# Side-chain replacements in a minibinder against FliS

A methionine on a helix of FliS, a flagellar secretion chaperone from Actinomycetota, lay against three hydrophobic side chains of a 94-residue minibinder. Leucines, arginines and a glutamate of the target also lined the site. The structures and every change in binding described here were computed, and none was checked by experiment.

Target sequence: MQTAINRFQQDSIVTASPARLLTMLYDRLLLDIGRAEKALRGQNRVEAHKNLTHAQDIIAELMSSLRMDVWDGAEGLMALYVYAMKELVNANVQSDADKAQEIRELFEPLADAWKQAAAQLEAEEAKSTGIAKNGEVKRNSRGDLGVG

Starting binder: MKKLSYEEVKEWIEKKFEKNSENYDKNEKKFIQMFLLAIDSEDEGEWFLYITKDGNELVFNDKSDRVFAYFSETGKFHLLTKEQFEEIIEEDEE

The predicted pose of the binder on its target:
């Protein structure tokens, strides 16, 4: 008789759910930048520095985890991470809350996209009860959008 | 169910990591690092630890979807959904 824990271990060898890990990190990144933005507007440099530094650690982790050979957008995303890293340093040094806001707004749609991708992969895995085939999971109805 | 402070959650992860690190591959170590980066002492809500009858340990925050499971038979961490967590608790309480 299979328990729930045994079933989850067997059905999902998920110490590595890259999409779920990405959504966790992006959610925290947005929280850090938002806290820093608020701190900068309130002239609390210590709190701003704390949160901006932690945001930079998250971006560094995202950069180290990016698979350049797997996805067409990886070069563009890496460029965004490099830009964001530089601008968050500038926001910290110059106490520029508008810059922090700008970077937060750049990451918000990415976070939404990763959440949608994670939900789609989970639905595919659940449906496939035995078949999560192959790599590039770029399946969607965009073929209609791209041609129409 | 036992309430944990943020510091106790970090210690819990670090202790399990030290105990099992020789058995972890690169992805498992990265997962743990990412989870540690994702939590914060100022997160809203409270942290809790549930230990099943078989010795599995589940740590979660009552205001978030973060359910971090340590499975004693494998010595490995898993990220669970709330639905999976609830199913485990229901079975354990029976």
């Amino acid at each position: 008789m299979q328990t729930a824990i045994n079933r989850f271990q067997q059905d999902s060898i998920v110490t590595a759910s890259p999409a779920r890990l990405l959504t966790m990190l992006y959610d925290r990144l947005l929280l850090d930048i938002g806290r820093a933005e608020k701190a900068l507007r309130g002239q609390n440099r210590v709190e701003a520095h704390k949160n901006l530094t932690h945001a930079q650690d998250i971006i560094a982790e995202l950069m180290s985890s990016l698979r350049m050979d797997v996805w067409d957008g990886a070069e563009g995303l890496m460029a965004l991470y490099v830009y964001a890293m530089k601008e968050l340093v500038n926001a910290n040094v110059q106490s520029d809350a508008d810059k922090a806001q700008e970077i937060r707004e750049l990451f918000e749609p990415l976070a939404d996209a990763w959440k949608q991708a994670a939900a789609q992969l989970e639905a595919e895995e659940a449906k496939s009860t035995g078949i999560a085939k192959n790599g590039e999971v770029k399946r969607n109805s965009r073929g209609d959008l791209g041609v129409g | 169910m036992k309430k944990l402070s943020y510091e106790e959650v970090k210690e819990w992860i670090e202790k399990k990591f030290e105990k099992n690190s020789e058995n972890y591959d690169k992805n498992e170590k990265k997962f743990i690092q990412m989870f540690l980066l994702a939590i914060d002492s100022e997160d809203e809500g409270e942290w809790f630890l549930y230990i099943t009858k078989d010795g599995n340990e589940l740590v979660f925050n009552d205001k978030s979807d973060r359910v971090f499971a340590y499975f004693s038979e494998t010595g490995k961490f898993h990220l669970l959904t709330k639905e999976q967590f609830e199913e485990i608790i229901e079975e354990d309480e029976e």

Each variant was compared with the reference, the best design up to that point. Replacements always refer to the binder.

## 1. S41P

With S41P, the binder was expected to bind more tightly. The loop serine had no lasting target contact, and proline only grazed target R28. Nearby, binder L37 gained packing against target I58, and binder E42 traded a backbone hydrogen bond to target R35 for packing. Proline restricts the backbone and may have steadied the loop. This variant became the reference.

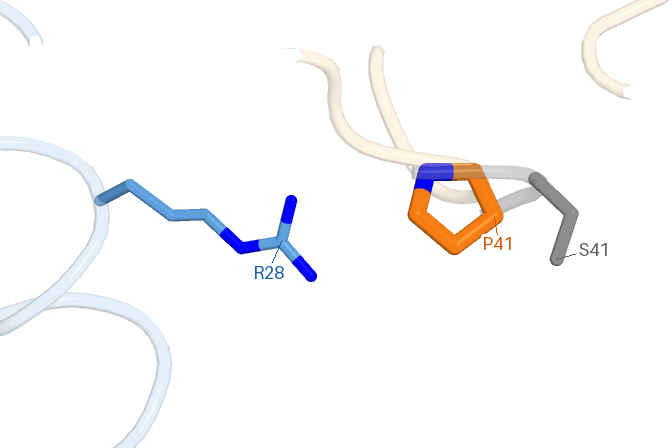
S41P beside target R28, with the old side chain gray, the new one orange and target residues blue. Here and below, any dashes link polar atoms that lie close in one sampled model; a bond that most other predictions lack is treated as absent in the text.

## 2. E42W

Under E42W, predicted affinity moved downward. The loop glutamate had formed salt bridges with target R35 and K50, despite lying near target E47. Tryptophan rested against target R28 and R35 but carried no charge, and its packing apparently could not repay the lost ion pairs. E42 was retained.

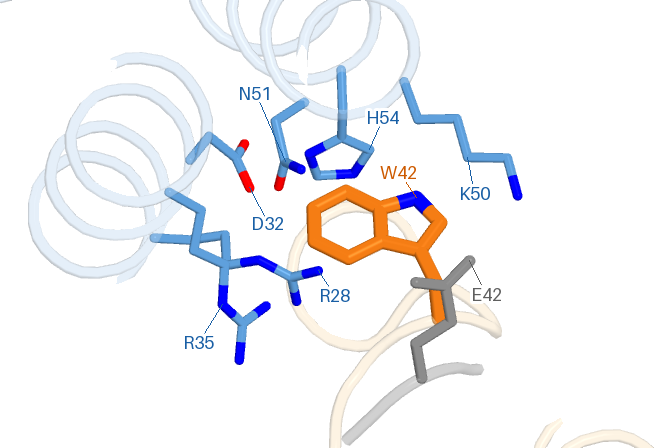
E42W, with the old binder laid onto the new pose, among target R28, D32, R35, K50, N51 and H54.

## 3. L37M

L37M made modelled binding stronger. Both side chains, on binder helix 2, lay against target D57, I58 and E61, while the backbone hydrogen bond moved from target H54 to R28. Elsewhere, binder D65 and T81 gained contacts with target R20 and E122, respectively. The flexible, unbranched methionine may have fitted the same surface better, and it was carried forward.

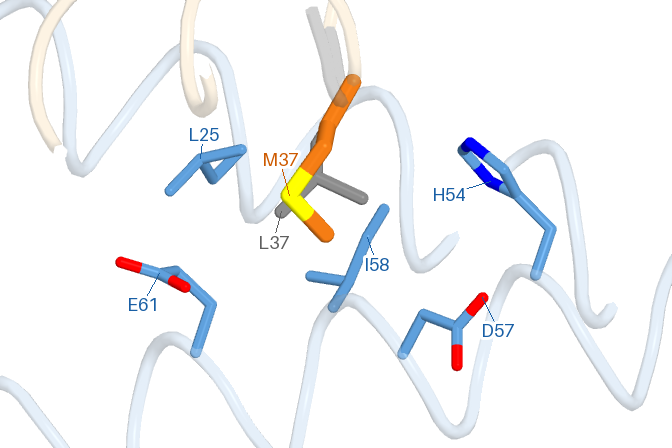
L37M with target L25, H54, D57, I58 and E61.

## 4. E87R

E87R was predicted to be a wash. In the reference, this helix 3 glutamate had no persistent target partner. Arginine reached target Q9, but the backbones of binder D65 and L80 lost hydrogen bonds to target R20. The position seemed to tolerate either charge, and the reference stood.

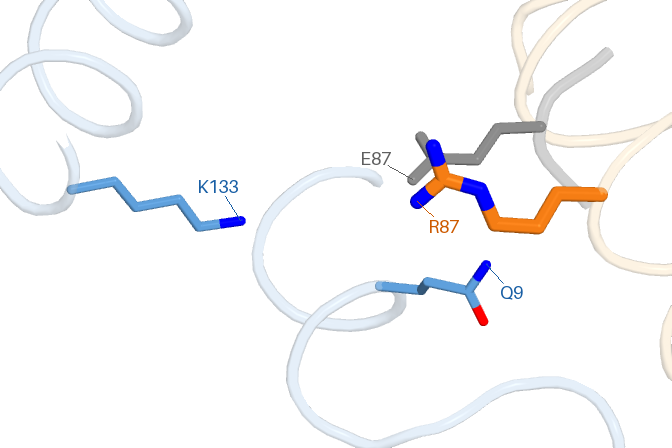
E87R with target Q9 and K133.

## 5. K30F

With K30F, the binder was expected to bind far less tightly. The helix 2 lysine had made a salt bridge with target E61 and a hydrogen bond to target S64. Phenylalanine could supply neither and leaned on target S65. Binder L79 also lost contacts with target S17 and L21. An aromatic ring probably suited this polar patch poorly, and K30 stayed.

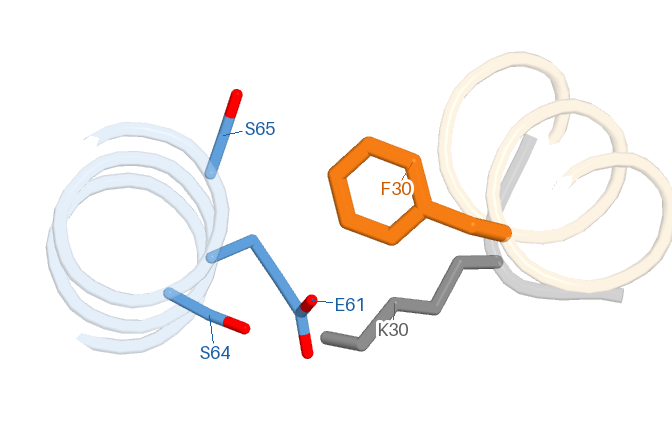
K30F with target E61, S64 and S65.

## 6. E73D+T81A

Under E73D+T81A, computed affinity rose. Binder E73, in a loop, had lacked a stable contact, whereas the shorter aspartate hydrogen-bonded to target Q9. On strand 4, binder T81 had rested against target E122, but alanine only brushed that residue and target R20. Two binder backbone bonds to R20 also disappeared. The bond to Q9 was a plausible source of the gain, although neither replacement was tested alone. Both entered the reference.

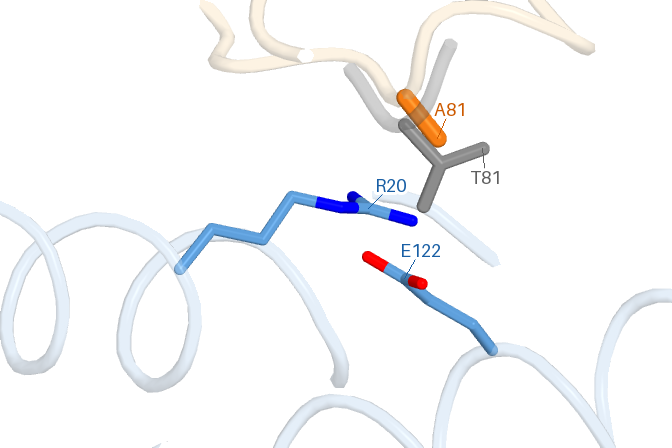
T81A with target R20 and E122.

## 7. L79Q

L79Q made predicted binding much weaker. The strand 4 leucine had nestled against target R20, L21 and M24, with its backbone hydrogen-bonded to target S17 and R20. Glutamine kept only the R20 packing and formed a backbone bond with target T15. A polar amide was presumably a poor cover for the hydrophobic patch. L79 was kept.

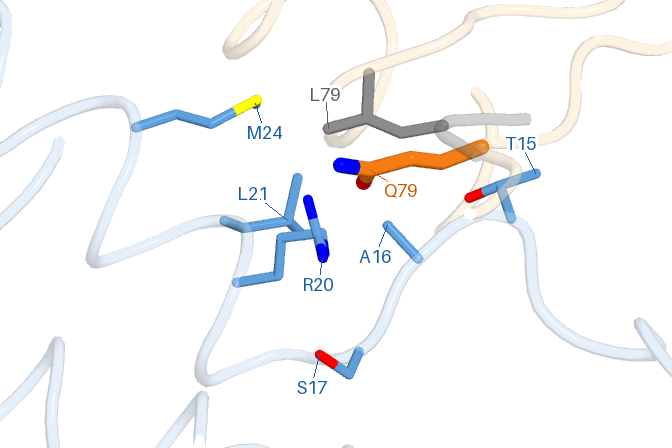
L79Q with target T15, A16, S17, R20, L21 and M24.

## 8. P41S

P41S was likely a large setback. Restoring serine removed the loop position's faint contact with target R28, and binder D40 gained a salt bridge to that arginine. These contacts did not explain the loss, but the result agreed with variant 1 in suggesting that proline held a useful loop shape. P41 remained.

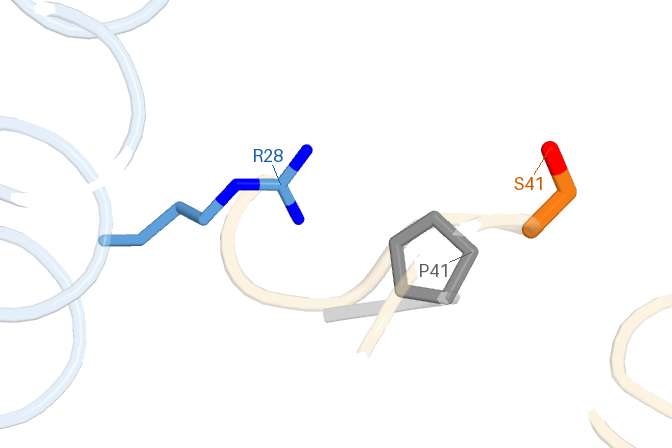
P41S beside target R28.

## 9. Q33M+N56K

With Q33M+N56K, much looser binding was expected. At position 33 of binder helix 2, glutamine and methionine alike only skimmed target E61. On strand 2, binder N56 had lain against target I5, a contact that lysine did not maintain. A long, charged side chain may have been unsuitable there, but the two effects could not be separated. Neither replacement was kept.

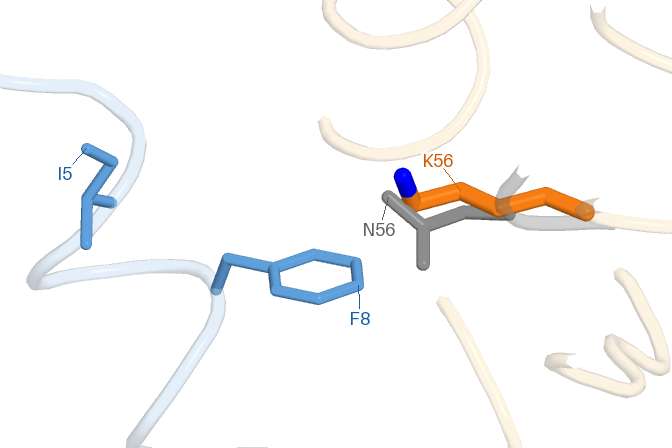
N56K with target I5 and F8.

## 10. L79Y

Under L79Y, modelled affinity fell sharply. Of the strand leucine's contacts, tyrosine preserved only packing against target M24. The binder shifted on the target, and its F31 lost contact with target S17. Together with L79Q, this suggested a site that accepted neither added polarity nor a bulky phenol ring. The reference was unchanged.

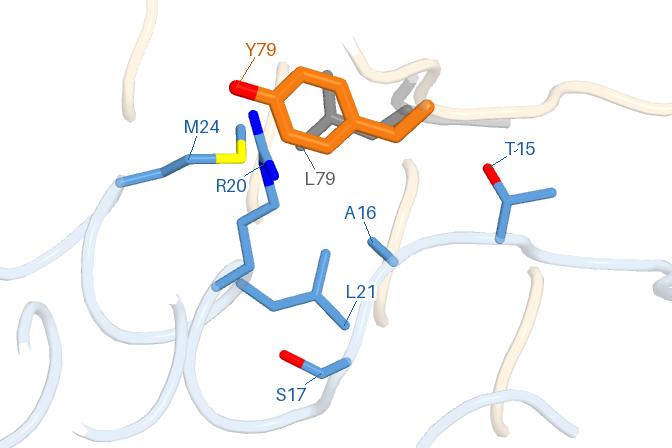
L79Y with target T15, A16, S17, R20, L21 and M24.

## 11. F31M+D73Y

F31M+D73Y made computed binding weaker. On helix 2, binder F31 had touched target S17 and L21, while methionine reached only L21. Tyrosine at loop position 73 gave up the hydrogen bond to target Q9, and binder L79 lost its backbone bonds to target S17 and R20. Either replacement could have been responsible, and both were set aside.

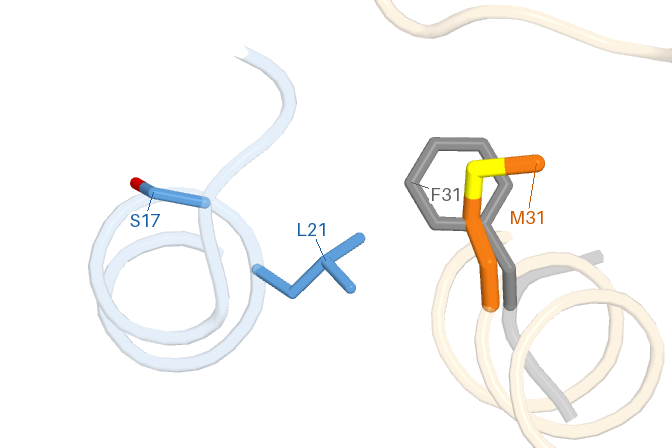
F31M with target S17 and L21.

## 12. K30F

K30F, now in a reference containing D73 and A81, was again predicted to be a severe setback. Lysine's bonds to target E61 and S64 once more gave way to packing against target S65. This time no contacts were lost elsewhere, strengthening the inference that the polar bonds themselves mattered. K30 was retained.

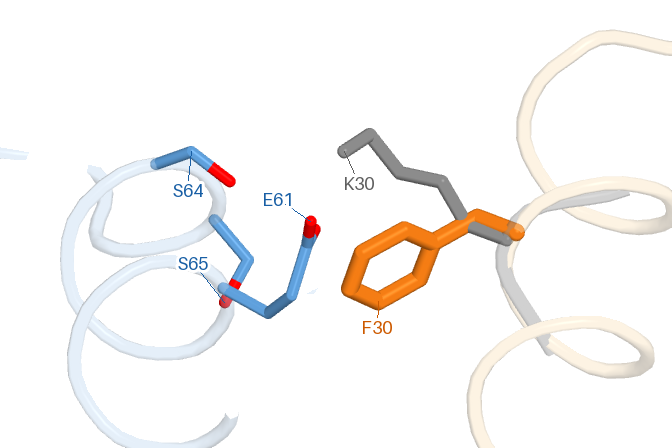
K30F beside target E61, S64 and S65.

## 13. R66L+H78F

With R66L+H78F, the binder was expected to bind about as tightly. On strand 3, leucine kept arginine's contact with target M24 but exchanged a hydrogen bond to target T23 for packing against target R20. On strand 4, phenylalanine kept histidine's contact with target I13 and added target V14. The replacements may have been individually neutral or may have cancelled out. Neither was adopted.

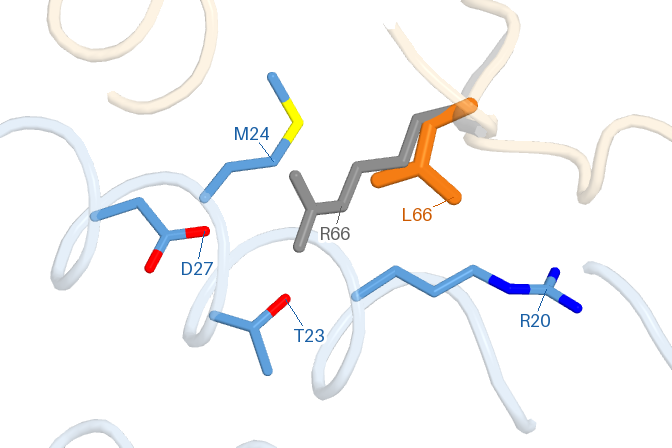
R66L with target R20, T23, M24 and D27.

## 14. M34A

Under M34A, predicted affinity dropped steeply. The helix 2 methionine had spanned target L21, L25 and E61. Alanine still met the leucines but fell short of E61, and binder F31 and L79 lost contacts with target S17. A methyl group probably left this part of the interface underfilled. M34 stayed.

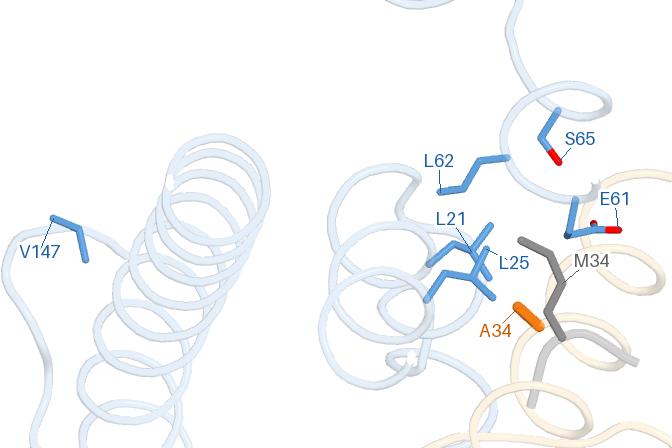
M34A with target L21, L25, E61, L62, S65 and V147.

## 15. I39V

I39V made modelled binding far weaker. Both loop residues hydrogen-bonded to target R28 through the backbone. Binder E42 lost packing against target R35, while binder K30 gained a hydrogen bond to target S65. These modest changes did not account for so large an effect. I39 was kept.

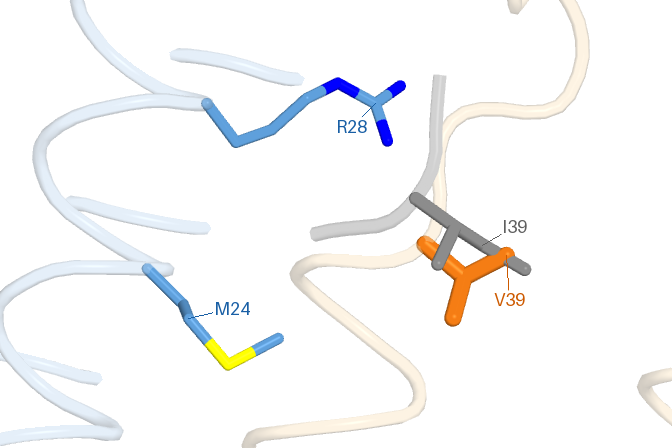
I39V with target M24 and R28.

## The final design

The best design was variant 6, which carried L37M+S41P+E73D+T81A. It was predicted to bind far better than the starting binder, and its interface was modelled with confidence.

Final binder: MKKLSYEEVKEWIEKKFEKNSENYDKNEKKFIQMFLMAIDPEDEGEWFLYITKDGNELVFNDKSDRVFAYFSDTGKFHLLAKEQFEEIIEEDEE

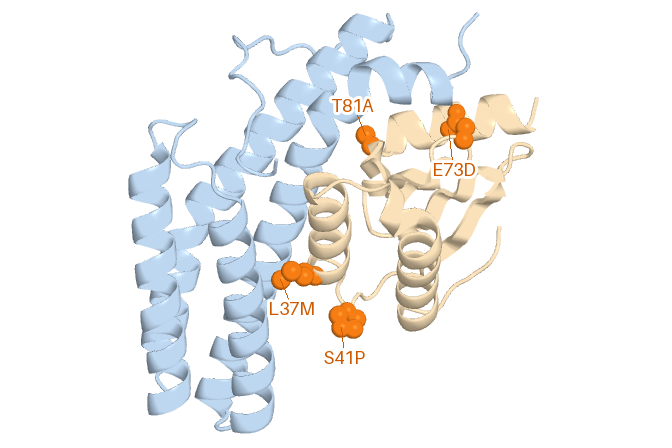
The final complex, with the target pale blue, the binder pale orange and the side chains that differ from the start as orange spheres.

## What FliS wants from a binder

The predictions favored hydrophobic cover over target L21, M24 and L25, supplied by binder F31, M34, F35, A38 and L79. The clearest preferences were for methionine over alanine at 34 and for leucine over glutamine or tyrosine at 79. Beside this patch, methionine was preferred to leucine at binder position 37.

Complementary charges were also favored: binder K30 opposite target E61, and binder E42 opposite target R35 and K50. The loop bearing E42 fared best with isoleucine at 39 and proline at 41, although those side chains scarcely met the target. Binder D73 and A81 were supported only as a pair, while E87R and R66L+H78F were tolerated.

The predictions argued against aromatic rings in place of the charges at 30 and 42, smaller side chains at 34 or 39, polar or bulky ones at 79, and serine at 41. They also disfavored the pairs Q33M+N56K and F31M+D73Y.